The target is a STAS domain-containing protein from Silvanigrellales.

Target sequence: MEVVVNNTTIEFSGLLNEESSIEVIRKGLEQAFANSKDKVIRLDFSKVKRANSCGILAWYKILDGFKDGKCIYVNVPRWLVEQFNISDFLSDKTLVESIQANFYCPSNDTHETLLLTLGKEIPILDNYDDFSLVLKNKDGLDLEIDFEPNEYFYFIASNSKRFKGEAA

Starting minibinder: NEFLTGGMTPAQLRLFDEQADRYDRAFDALLATADRIDEENGSKMTPADRRRYRALRAEASAAYAIFIYLVFDRN

All structures and binding effects described here are computed, not measured.

The first design carries S43M+K44R, which according to the structural model leaves binding essentially unaffected. In this binder loop, S43 makes a backbone hydrogen bond to target D146, whereas M43 only grazes it. Next door, K44 hardly reaches target E148, while R44 rests against target I145. The lost and gained contacts may offset each other, and the starting sequence remains the running best.

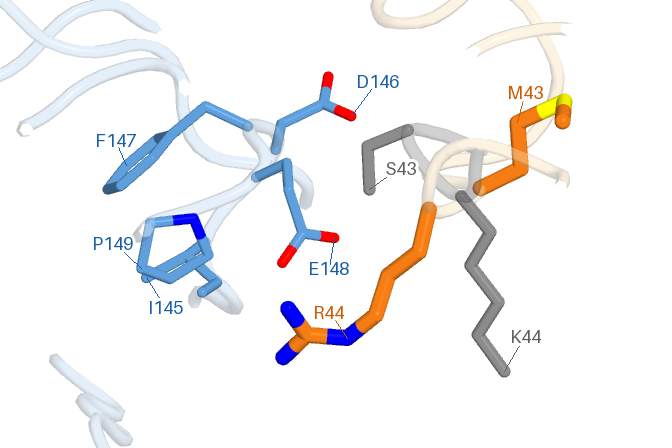
S43M+K44R near target I145, D146 and E148, with old side chains in gray, new ones in orange and target residues in blue. Dashes in these pictures mark polar contacts in a single prediction; some don't hold up in repeat predictions, and the text doesn't count them.

Predicted binding strength for the A60Q variant seems level with the running best. On the binder's second helix, A60 just brushes target I86, and the longer glutamine packs against it. Binder Y64 and V71, however, lose contact with target Y60 and L57, respectively. The substitution is not kept.

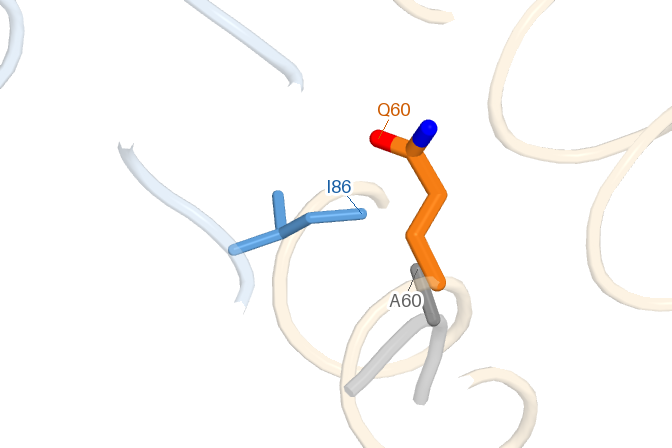
A60Q beside target I86.

With F27R, the computed interface is worse than that of the running best. F27, on the binder's first helix, lies against target E82, Q83 and I86. Arginine gives up this packing for a hydrogen bond to the backbone of target A51, probably a poor return for the surface an aromatic ring covers. F27 stays.

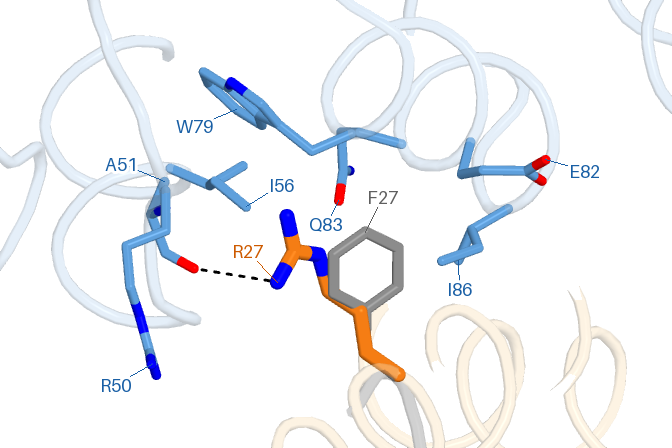
F27R among target A51, E82, Q83 and I86.

The binder with A34L is predicted to outbind the running best. A34, on the first helix, makes only glancing contact with target R78, while leucine reaches far enough to pack against target E82. Even a charged residue such as glutamate has a nonpolar stem, and covering it plausibly explains the gain. This design becomes the running best.

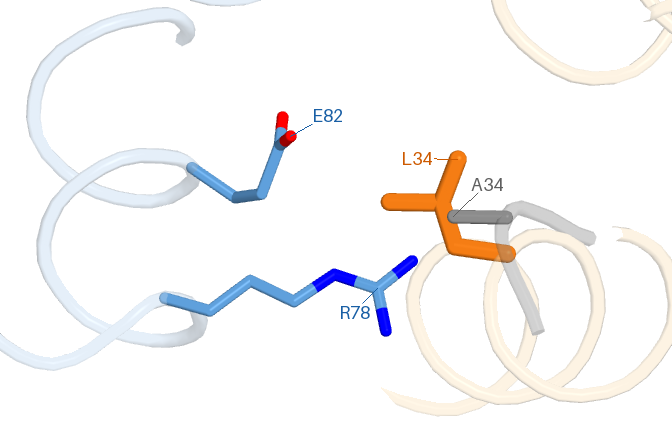
A34L with target R78 and E82.

The forecast for Y23Q is little change in affinity. On the first helix, Y23 touches target S53 and I86 and hydrogen-bonds to target Q83; glutamine keeps only the S53 contact. Among several shifts elsewhere, binder S61 meets target I86 and binder Y64 meets target L57, which may compensate. Y23 is retained.

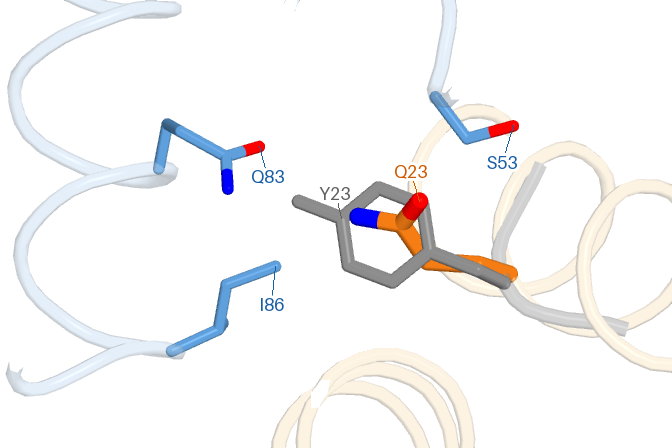
Y23Q facing target S53, Q83 and I86.

According to the structural model, L34S+Y64H decreases binding to the target. Serine replaces the leucine's packing against target E82 with a hydrogen bond to target R78. On the second helix, H64 stays against target S87 but trades the tyrosine's contact with target F89 for a hydrogen bond to target Q83. Both substitutions exchange packing for polar bonds that must compete with water. Losing L34 is a reasonable suspect, given its earlier effect, but this design cannot apportion the blame. Neither is kept.

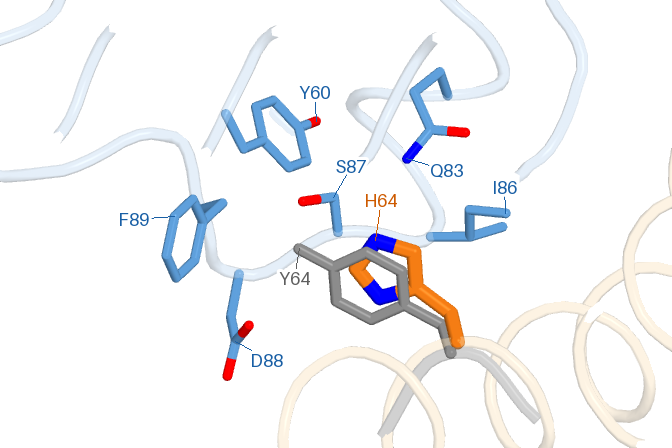
Y64H near target Q83, S87 and F89.

Predicted binding strength for the D24T+D38L variant is lower than for the running best. Both positions lie on the first helix. D24 packs against target N52 and S53 and hydrogen-bonds to both the backbone and side chain of S53, which threonine scarcely touches. L38 rests against target D146, removing a close pairing of negative charges, but forfeits the aspartate's salt bridge to target R78 and hydrogen bond to target N102. Lost polar contacts at either site could be responsible, and the pair is dropped.

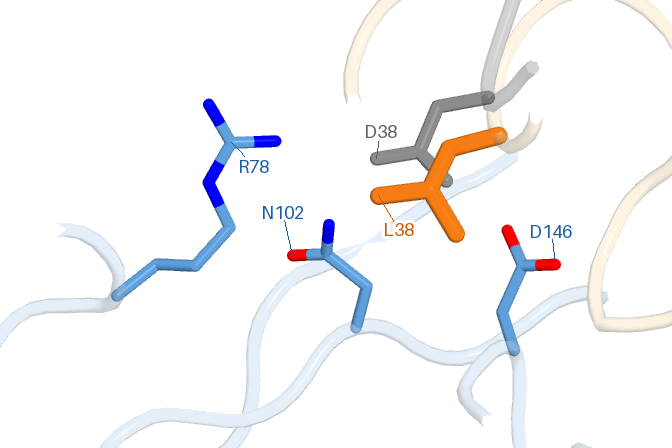
D38L with target R78, N102 and D146.

For D28N+R57F, the modelled interface ranks below that of the running best. On the first helix, D28 forms a salt bridge with target R50, while neutral asparagine finds no lasting partner. On the second, F57 preserves the arginine's packing against target N85 and I86 but loses its salt bridge to target E151 and its hydrogen bond to that residue's backbone. At least one of these charged binder residues probably matters, and both stay.

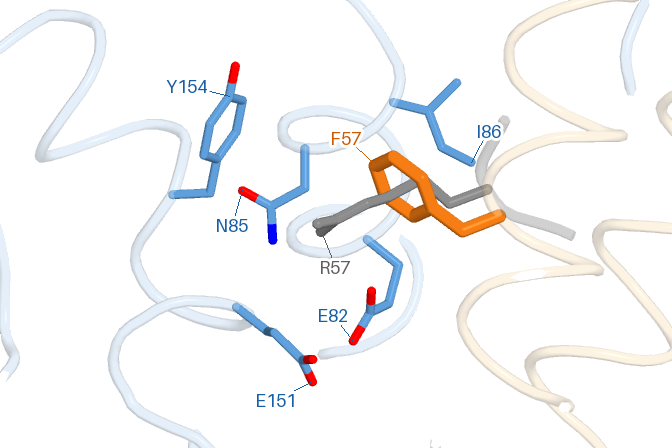
R57F near target N85, I86 and E151.

The binder with D38S+F67L is expected to bind more tightly than the running best. S38 gives up the aspartate's links to target R78 and N102 and hydrogen-bonds to target H111 and D146, turning a likely repulsion from D146 into a favorable contact that leucine could not make. On the second helix, L67 holds on to target L57 but loses the phenylalanine's contact with target S53. Binder Y23, F27 and Y64 also gain packing against target I56, W79 and L57, respectively. Neither substitution can be credited alone, and both join A34L in the running best.

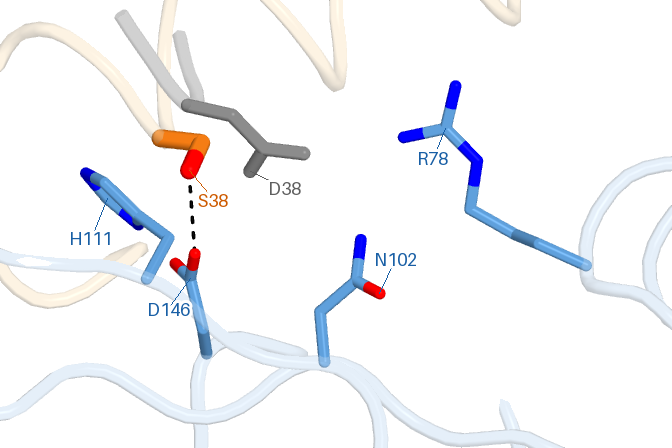
D38S among target R78, N102, H111 and D146.

The prediction for S43D+A60I is roughly unchanged affinity. In the running best, binder S43 hydrogen-bonds to target D146 and the backbone of target F147. Aspartate loses these bonds and puts a negative charge near target E144 and D146. I60 packs against target I86, as A60 by now does too. The contacts look poorer and do not explain the even result. The running best stands.

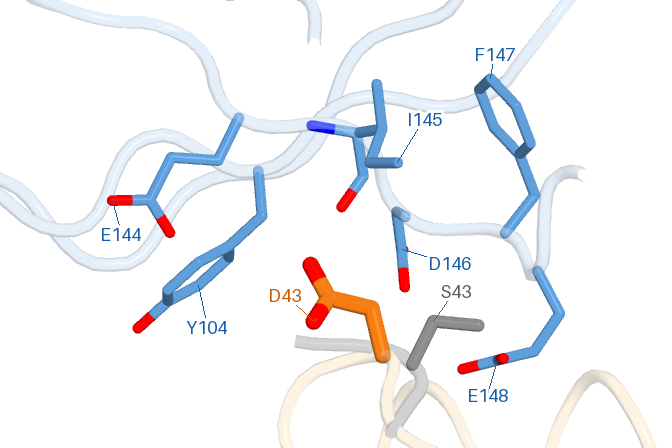
S43D beside target E144, D146 and F147.

According to the structural model, F16Y leaves binding about where it was. F16, on the first helix, sits against target C54 and L57, while tyrosine only skims them. Binder A20 also loses its backbone hydrogen bond to target S53. These contacts appear to contribute little, and F16 is retained.

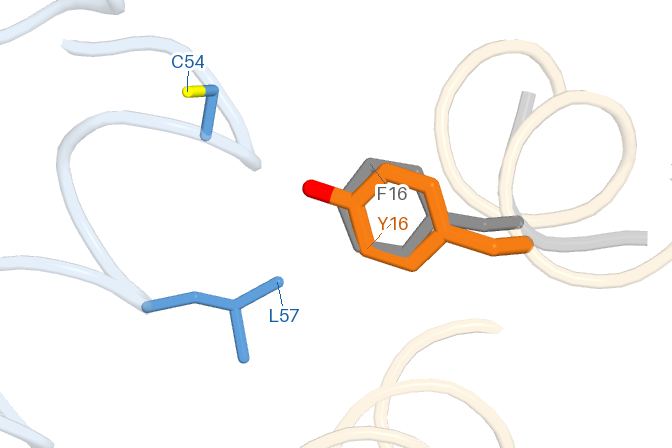
F16Y with target C54 and L57.

Computed binding strength for the R50G variant seems on a par with the running best. The binder's R50, on the second helix, forms salt bridges with target E148 and E151, whereas glycine makes no persistent contact. Salt bridges often yield little net energy because both partners must shed water, which may be the case here. The substitution is not carried forward.

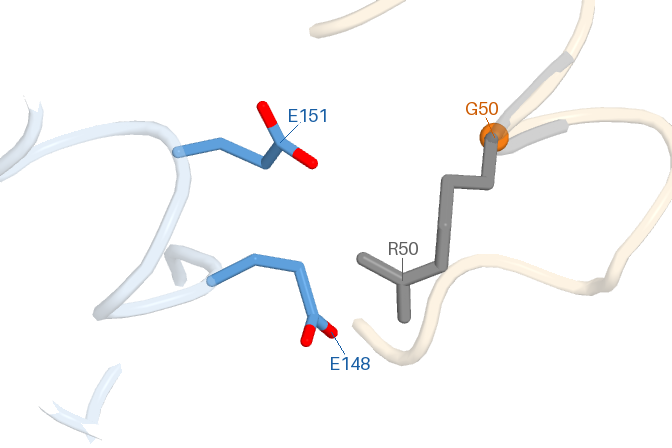
R50G near target E148 and E151.

With R54M, the predicted interface is about as good as that of the running best. One turn further along the second helix, R54 pairs with target E151, which methionine hardly contacts. Binder R50 and R57 also engage that glutamate, so this salt bridge may be redundant. R54 stays.

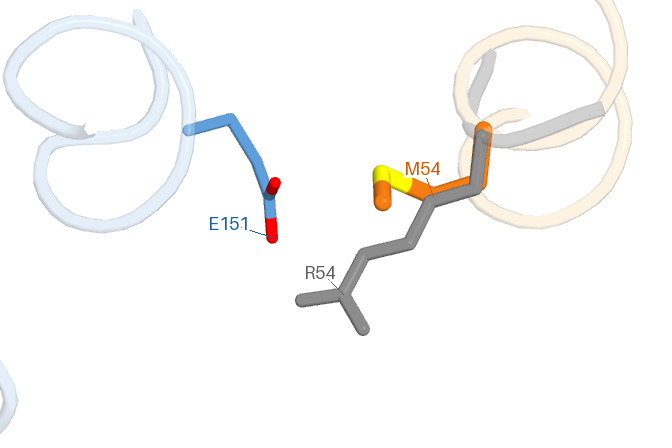
R54M beside target E151.

The binder with L67R is predicted to match the running best. Leucine touches target L57, and arginine keeps that contact while also reaching target S53, as the original phenylalanine did. Its long aliphatic stem can presumably stand in for a hydrophobic side chain here, unlike at binder position 27. L67 is retained.

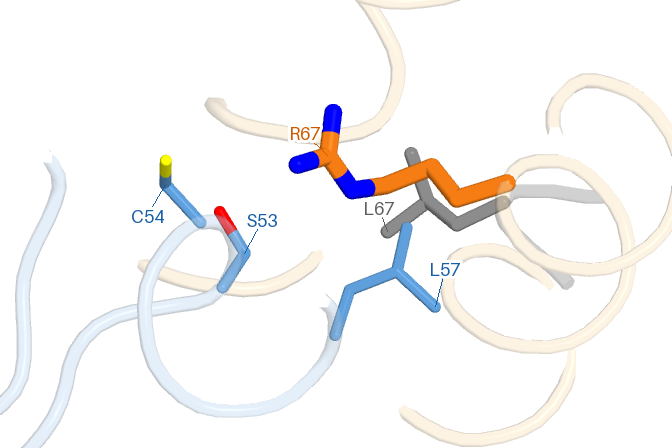
L67R with target S53, C54 and L57.

The forecast for Y64M is a gain in affinity. On the second helix, Y64 lies against target L57, Y60 and S87, while methionine keeps only L57. Elsewhere, binder L34 adds packing against target R78, though binder F27 and L31 lose target E82 and binder I68 loses target L57. A flexible, nonpolar side chain may fit more comfortably than a polar ring, but the contacts alone do not account for the gain. Y64M is carried forward.

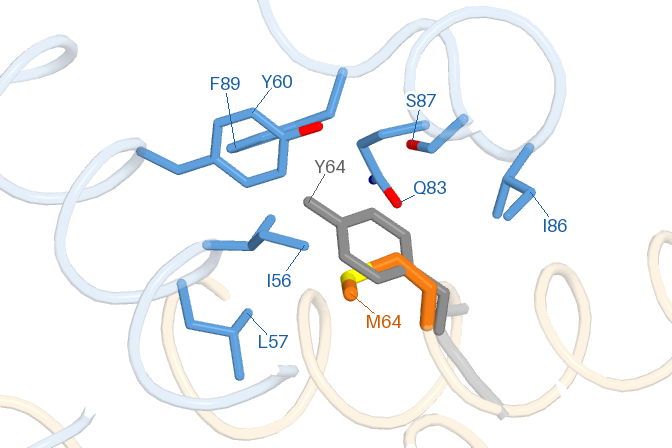
Y64M among target L57, Y60 and S87.

The best design overall carries A34L+D38S+Y64M+F67L. Its predicted binding is far better than that of the starting sequence, and its interface is modelled with confidence.

Final sequence: NEFLTGGMTPAQLRLFDEQADRYDRAFDALLATLDRISEENGSKMTPADRRRYRALRAEASAAMAILIYLVFDRN

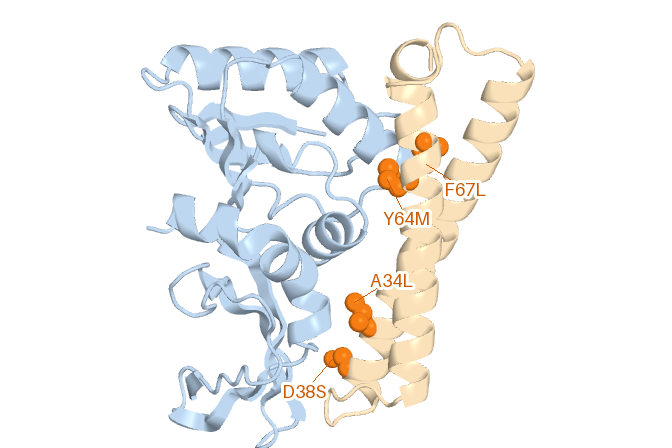
The final complex, with the target in pale blue, the binder in pale orange and the side chains of A34L+D38S+Y64M+F67L as orange spheres.

The predictions favor a binder that covers this target's nonpolar surfaces with both helices. On the first helix, that means an aromatic ring at position 27, against target W79 and I86, and leucine at 34, against target R78 and E82. On the second, methionine is preferred to tyrosine at 64, beside target L57, while 67 accepts either leucine or arginine. Binder F3, L4 and F72 extend the packing around target A58 and K61, although no design tests them.

Among the polar contacts, the predictions favor a small, neutral hydrogen-bonding residue at binder position 38, facing target D146. They also support keeping binder D24 for target S53, binder D28 for target R50 and binder R57 for target E151, with the caution that all of this evidence comes from paired substitutions. Binder positions 16, 23, 43, 44, 50, 54 and 60 tolerate the changes tried without improving. The changes to avoid are those that trade packing at binder position 27, and probably 34, for a hydrogen bond, or that strip polar contacts from the binder's 24 and 38, or 28 and 57, together.